# Side-chain recognition between a minibinder and a bacterial cupin

The target, a cupin from Pseudomonadota, poses a problem of mixed chemistry. Its strands present charged side chains, histidines and backbone groups alongside hydrophobic residues, and the neighboring helices and loops add more nonpolar surface. A binder must cover this uneven site while compensating the polar groups that it removes from water.

Target sequence: MNKHTVLTRQQIAEMAGESKTHFLNANAKRVNKDLGGLVGLTGIGFHLIEVKPGFDSTDYHVHHHEDECVYVLEGEGEVEIGDDIIPVAAGDFIGYPAGGLPHNMRNVGDGLLRCIVVGQRLAHDVVDYPRQHKRLFRNAGLPWDLVDSRQIVDPKRA

The binder has 85 residues and meets the target with two helices and a C-terminal loop.

Starting binder sequence: SQEEDAAERDRIIASLQRRAAVTEVELIRAQGAWKAVDSAGKDPALARRLKAEADAVESHYIFLLMDIRTLLKSKANGFRMPLFV

The predicted pose of the binder on its target:
Amino acid sequence: MNKHTVLTRQQIAEMAGESKTHFLNANAKRVNKDLGGLVGLTGIGFHLIEVKPGFDSTDYHVHHHEDECVYVLEGEGEVEIGDDIIPVAAGDFIGYPAGGLPHNMRNVGDGLLRCIVVGQRLAHDVVDYPRQHKRLFRNAGLPWDLVDSRQIVDPKRA
Amino acid sequence: SQEEDAAERDRIIASLQRRAAVTEVELIRAQGAWKAVDSAGKDPALARRLKAEADAVESHYIFLLMDIRTLLKSKANGFRMPLFV
Repeated sequence: MNKHTVLTRQQIAEMAGESKTHFLNANAKRVNKDLGGLVGLTGIGFHLIEVKPGFDSTDYHVHHHEDECVYVLEGEGEVEIGDDIIPVAAGDFIGYPAGGLPHNMRNVGDGLLRCIVVGQRLAHDVVDYPRQHKRLFRNAGLPWDLVDSRQIVDPKRA
Repeated sequence: SQEEDAAERDRIIASLQRRAAVTEVELIRAQGAWKAVDSAGKDPALARRLKAEADAVESHYIFLLMDIRTLLKSKANGFRMPLFV
């Protein structure tokens, strides 16, 4: 009996997946297959994503505590990271260390951009969306708090 | 849109639930066929083949249930998805 330790290629292909649109970027549309969640992972997010031509994978953002990375399985993309735009294609790896530069990835090819996306799932994280002027606070047990970053003050510097 | 995404997710959940119900019936039949041959004790090779078939159906059934659970958890969480690279 398969005890859900192994997901075969056929099982992954048969997963329904979920269409997702990012809450801060209408051009960020993808199909997401939560492989890690399916098998019960709680500390690591491990997703297969599919992004159609011209769409973004997410919004321009940085996680302050969680490492993330992407491995490209198929297709052609561009990683925007800080002020740089870097082409990526099948077989490429992209690492996003926590606290680094904000980043996003866009499908610039003619076909489907398929990637593995891996990230930590810590109890607490802070995500900045610099172009949206938003900061997301994620704390286990609480709702997500999305705050206008321009209203946040450092009481030690005020 | 997020509204379109939610409607599609609900349709997919319903489709998977129907498939799971059909697969559950298939599992009961496959397990019953195996049990009948196994308990008779007259054809061990057939019993082993029927067990393998029942196990394959059970693996598929459990997979469908886990796929459904993932989507139901996503539905319950809304924006609470922990990873959105």

All structures here are computed, and each effect on binding is a judgment drawn from the modelled interface, not a measurement. Every mutant carries one substitution in the binder and is compared with the working design, the best sequence up to that point.

Mutant 1. With M81D, in the C-terminal loop, predicted binding is stronger. Methionine simply rests against target K20, whereas aspartate forms a salt bridge with that lysine and a hydrogen bond to target N32. A carboxylate appears to suit these polar neighbors better than a thioether does. Farther along the loop, the backbone hydrogen bond to target R30 passes from binder V85 to L83. M81D enters the working design.

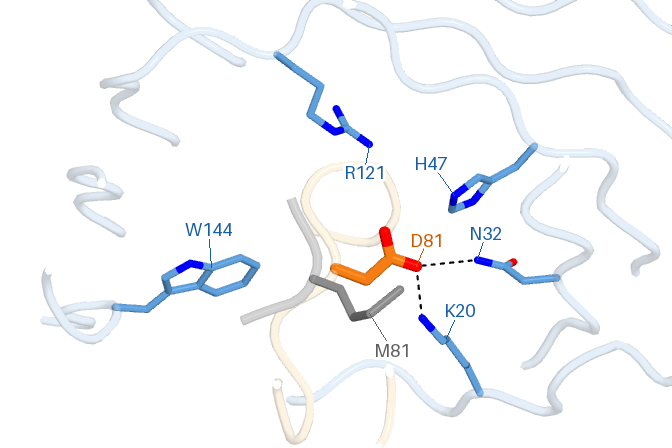
M81D, with the old side chain in gray, the new one in orange and target residues, including K20, N32 and H47, in blue. These views use one predicted model apiece and draw its polar contacts as dashes; the discussion ignores those that don't recur across predictions.

Mutant 2. F63R, in the second helix, is predicted to impair binding severely. The phenylalanine lies against target Q11, E14 and M15. The mutant cannot be placed on the target with confidence, so its contacts are unknown, but a charged guanidinium is plausibly a poor replacement for a ring that covers nonpolar atoms. F63 stays.

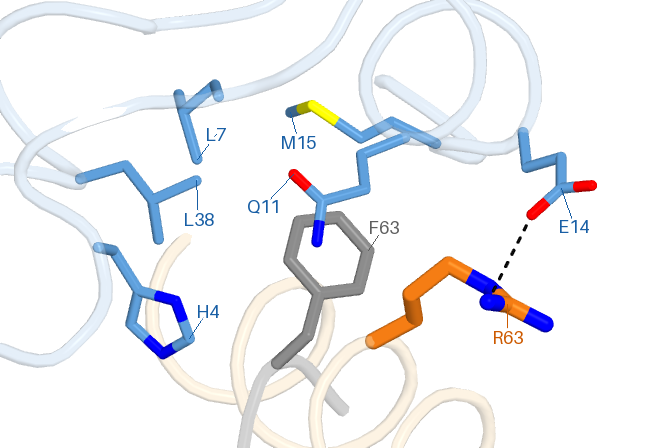
F63R beside target L7, Q11, E14 and M15.

Mutant 3. D67Q, also in the second helix, comes out ahead in the prediction. Aspartate hydrogen-bonds to the backbone of target A16, while glutamine only grazes target M15 and L38. Elsewhere, binder I12 now meets target A16, and binder F63 reaches target L7. Removing a charge beside hydrophobic residues, together with this added packing, may outweigh the lost bond. The working design now carries M81D and D67Q.

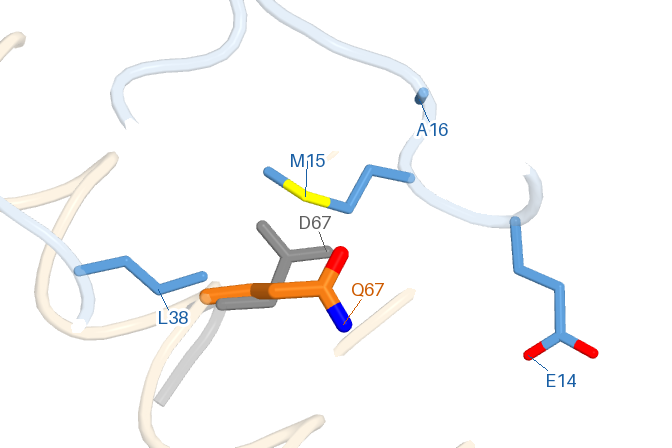
D67Q near target M15, A16 and L38.

Mutant 4. F84R, near the C-terminus, leaves predicted binding about the same. Phenylalanine sits among target K20, T21, H22 and R30. In a shifted pose, arginine forms a salt bridge with target E66 and bonds through its backbone to target H61 and H63, but it also approaches the target's positive R121 and R138. Repulsion and lost ring packing may cancel the new attractions. F84 is retained.

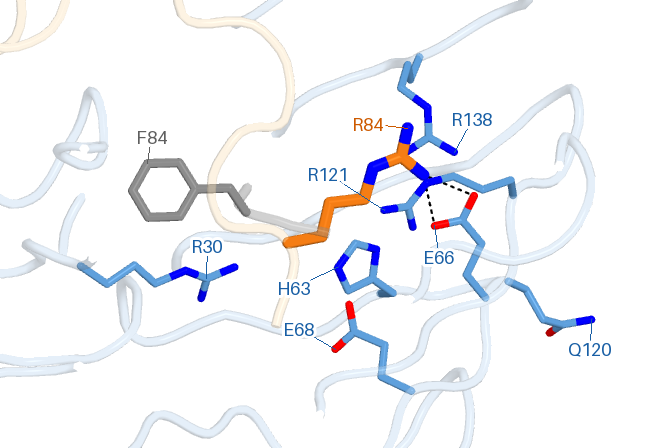
F84R with target H63, E66, R121 and R138.

Mutant 5. S1N, at the N-terminus, is neutral in the prediction. Serine and asparagine both make only glancing contact with target T21 and K29. Exchanging small polar groups at the rim of an interface probably leaves either one largely in water. The substitution is not adopted.

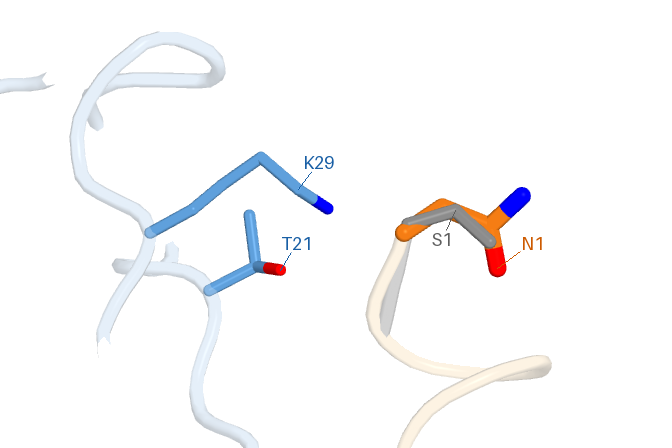
S1N near target T21 and K29.

Mutant 6. F79H, in the C-terminal loop, is expected to leave affinity essentially unchanged. Either ring only brushes target W144, so the greater polarity of the imidazole seems to find no partner and to disturb little packing. The working design is unaltered.

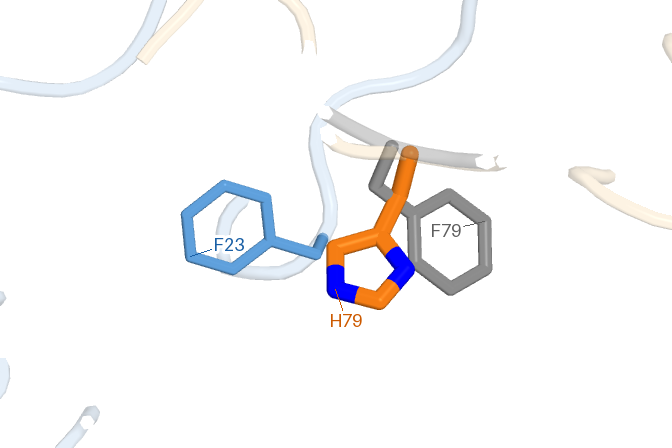
F79H shown with target F23.

Mutant 7. M66L, in the second helix, comes out level in the prediction. Leucine lies against target H4 and L38, just as methionine does. This patch apparently accepts a nonpolar side chain of similar volume without needing the sulfur or the flexibility of methionine. M66 remains.

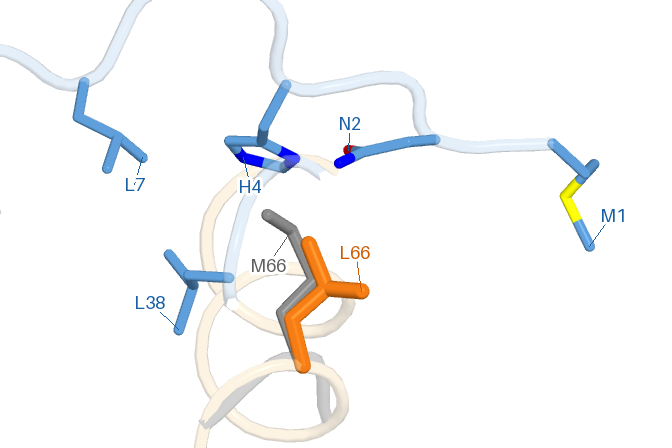
M66L beside target H4, L7 and L38.

Mutant 8. L83F, in the C-terminal loop, makes no clear difference to predicted binding. Leucine nestles against the target's strands at G45, F46, H47, V117 and G119, and its backbone bonds to target R30. Phenylalanine keeps G45 and H47 and reaches target R121, but gives up the rest. The broad ring may compensate by covering a different part of the surface. L83 is kept.

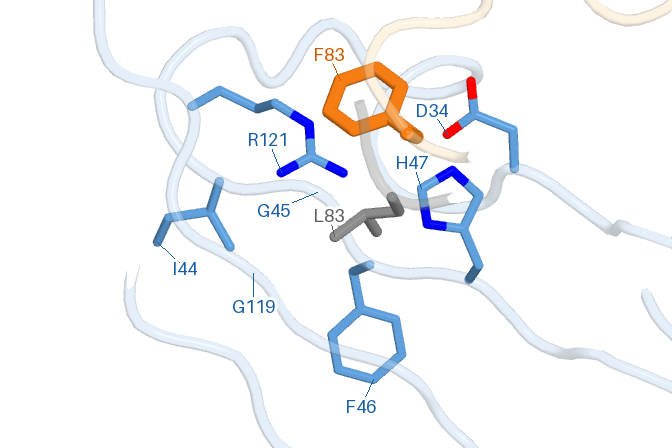
L83F among target G45, F46, H47, G119 and R121.

Mutant 9. With D5A, in the first helix, predicted binding is far weaker. Aspartate lies along target S19 and K20 and hydrogen-bonds to both the backbone and the side chain of target T21. Alanine has only a marginal contact with S19, and binder Q2 also parts from target F23. The carboxylate probably fastens the helix to this strand, which a methyl group cannot do. D5 stays.

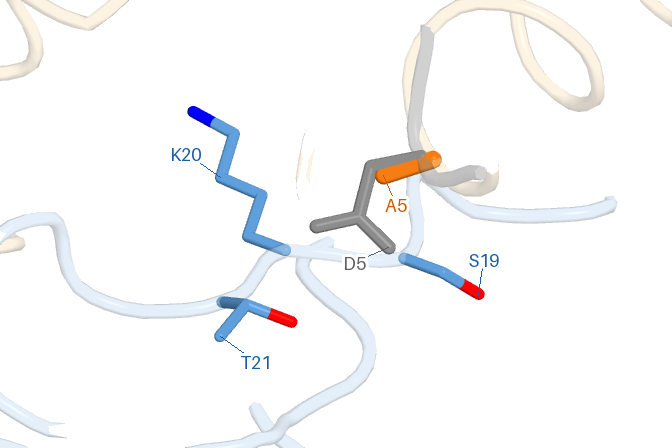
D5A alongside target S19, K20 and T21.

Mutant 10. D81L, in the C-terminal loop, is expected to reduce affinity. Leucine still touches target K20, but forfeits the salt bridge, the hydrogen bond to target N32 and the contact with target H47. The backbone bond from binder L83 to target R30 also disappears. Leucine thus behaves much like the original methionine, suggesting that nonpolar contact alone serves this polar niche poorly. D81 is retained.

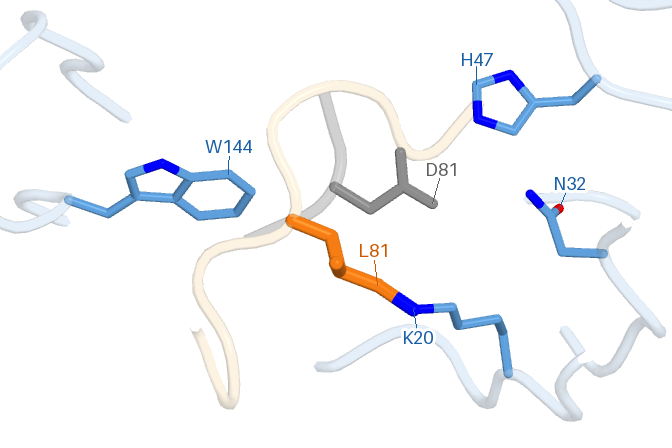
D81L with target K20, N32 and H47.

Mutant 11. E8L, in the first helix, has little effect on predicted binding. In the working design the glutamate only skims target S19, and leucine does the same. With so little surface engaged, neither charge nor hydrophobicity seems to count for much. The substitution is set aside.

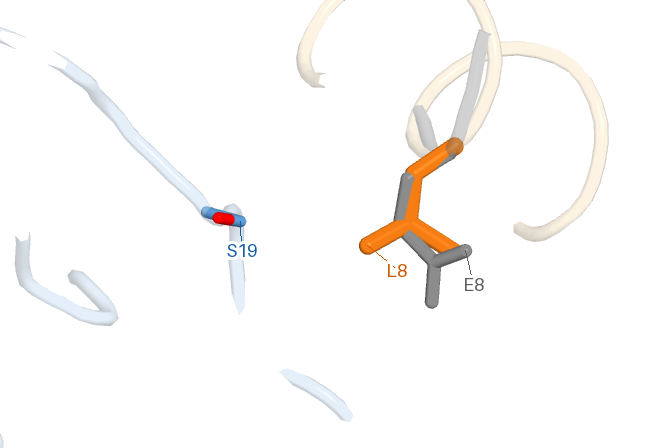
E8L near target S19.

Mutant 12. I62E, in the second helix, roughly ties with the working design in the prediction. Isoleucine leans on target N2 and H4, whereas glutamate forms a salt bridge with target K3. Charged groups shed some water in order to pair, and the bridge may be worth no more than the packing it replaces. I62 remains.

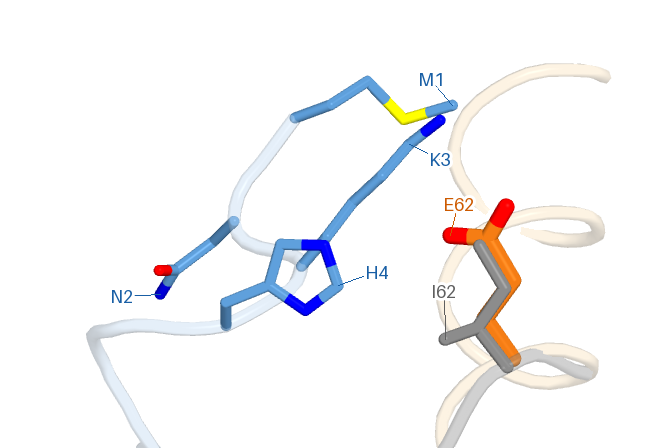
I62E beside target N2, K3 and H4.

Mutant 13. V85S, at the C-terminus, leaves expected affinity about where it is. Serine loses valine's contacts with target F23 and L136, but preserves contact with target W144 and the hydrogen bonds from its own backbone to target H22 and Y129. The last residue may therefore contribute more through its main chain than through its side chain. V85 is kept.

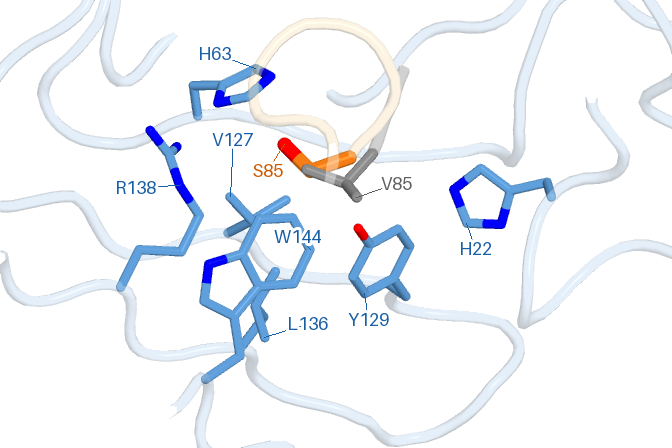
V85S among target H22, Y129, L136 and W144.

Mutant 14. F63L, in the second helix, comes out behind in the prediction. Phenylalanine spans target L7, Q11 and M15, while leucine reaches only Q11. Binder Q67 gains contact with M15, apparently without making up the difference. Taken with F63R, this suggests that the patch favors a side chain that is broad as well as nonpolar. F63 stays.

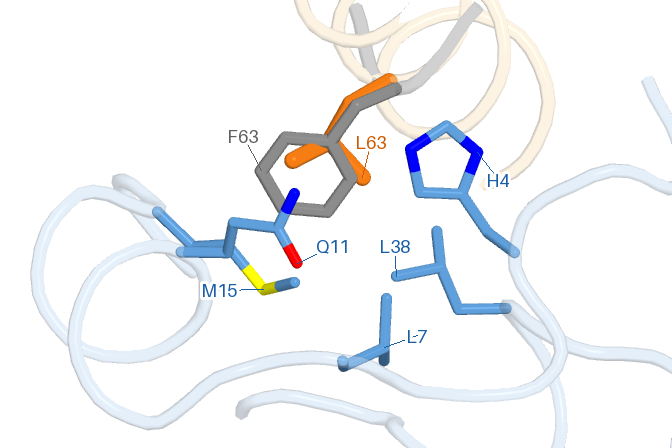
F63L with target L7, Q11 and M15.

Mutant 15. P82V, in the C-terminal loop, is predicted neither to improve nor to impair binding appreciably. Proline rests against target R138 and W144; valine, in a shifted pose, meets target F23 and W144. Target R30 exchanges its bond to the backbone of binder L83 for bonds to F84 and V85. Without the proline ring, the loop seems to find another arrangement of similar value. P82 is retained.

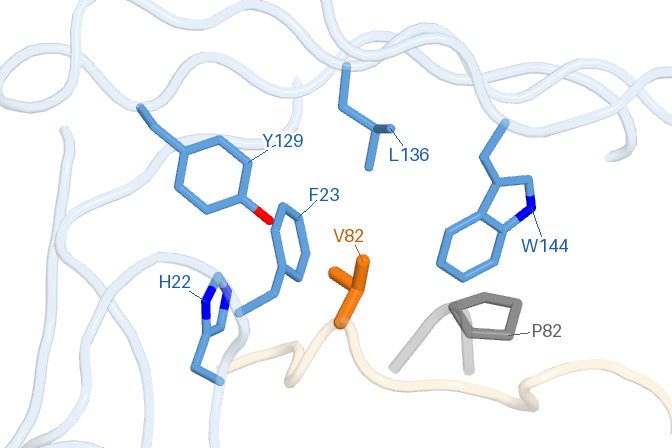
P82V, with the old binder laid onto the new pose, near target F23 and W144.

Mutant 16. With L83M, in the same loop, predicted binding holds steady. Methionine keeps the backbone bond to target R30 and the contacts with target G45 and H47, trading the target's F46, V117 and G119 for R121. Leucine, phenylalanine and methionine all fare alike, so this surface appears tolerant of different hydrophobic shapes. The substitution is not carried forward.

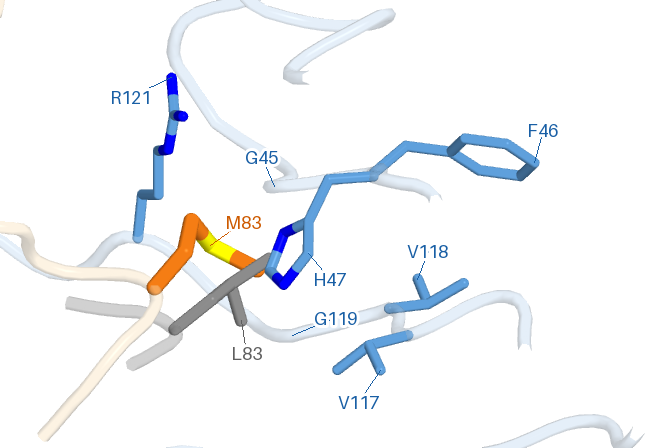
L83M among target G45, H47, V117 and R121.

Mutant 17. D5Q, in the first helix, is predicted to impair binding. Glutamine preserves the contacts with target S19 and K20 and the bond to the backbone of target T21, but lacks the bond to that threonine's hydroxyl. Binder Q2 and R9 also lose packing against the target. The penalty is smaller than for alanine, as would be expected if a longer, neutral amide reproduces only part of aspartate's fit. D5 remains.

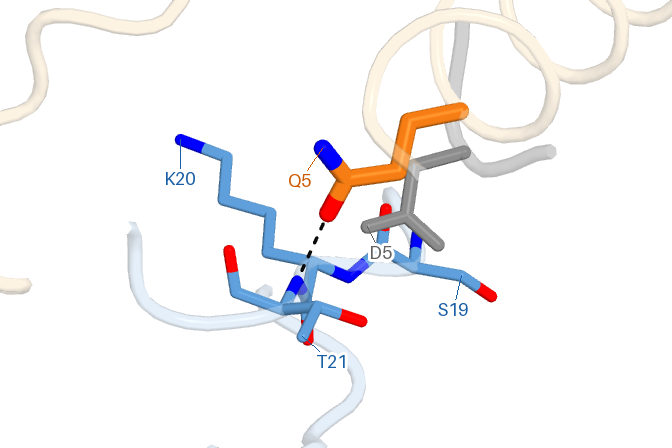
D5Q alongside target S19, K20 and T21.

Mutant 18. F79G, in the C-terminal loop, is expected to enhance affinity. The ring's faint contact with target W144 gives way to a hydrogen bond from the glycine backbone to target K20. Glycine can adopt backbone angles unfavorable to phenylalanine and histidine, which may let the loop make this bond. Binder D81 loses its salt bridge with K20 but hydrogen-bonds to target N32 and H47, so that ion pair appears replaceable. F79G joins the working design.

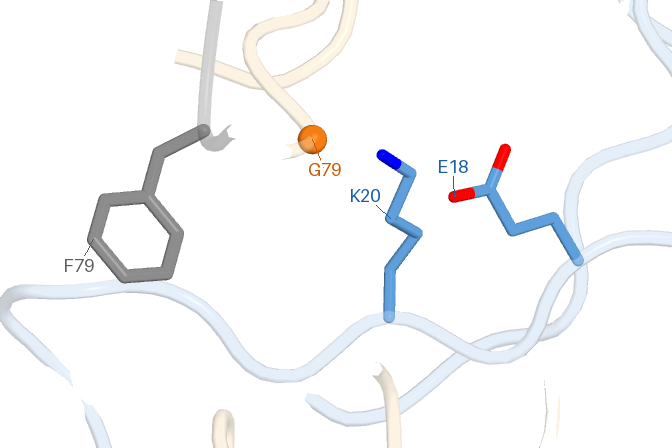
F79G near target E18 and K20.

The best design overall combines M81D, D67Q and F79G. Its predicted binding is far stronger than that of the starting sequence, and its interface is modelled with confidence.

Final binder sequence: SQEEDAAERDRIIASLQRRAAVTEVELIRAQGAWKAVDSAGKDPALARRLKAEADAVESHYIFLLMQIRTLLKSKANGGRDPLFV

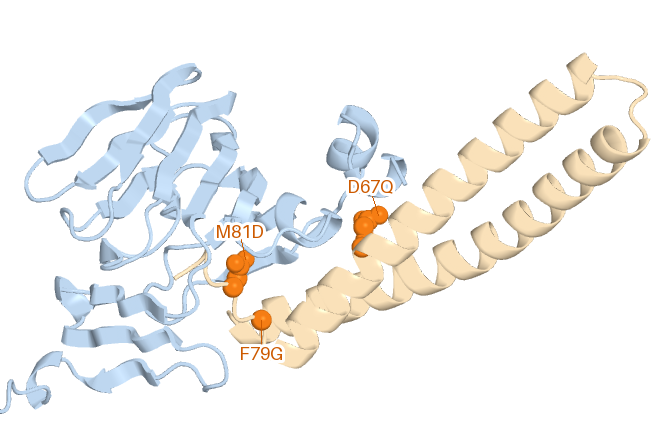
The whole final complex, with the target in pale blue, the binder in pale orange and the side chains that differ from the start as orange spheres.

The predictions favor a binder with a different kind of anchor on each helix. Position 5 is best served by aspartate, whose short carboxylate engages both the backbone and the hydroxyl of target T21. Position 63 is best served by phenylalanine, spread across target L7, Q11 and M15. Nearby, methionine or leucine at position 66 covers target H4 and L38, and neutral glutamine is preferred to aspartate at 67. Binder R9 and S74 also bond to target E18, although no substitution tests their importance.

In the binder's loop, the predictions favor glycine at 79, with its backbone bonded to target K20, and aspartate at 81, facing target N32 and H47. Position 83 accepts several large hydrophobic side chains against the target's strands. The substitutions tried at binder positions 1, 8, 62, 82, 84 and 85 bring no clear predicted gain, even when they add a salt bridge. The changes to avoid, by these predictions, are removing the carboxylate at 5, replacing the ring at 63 with a smaller or positively charged side chain, and placing a hydrophobic residue at 81.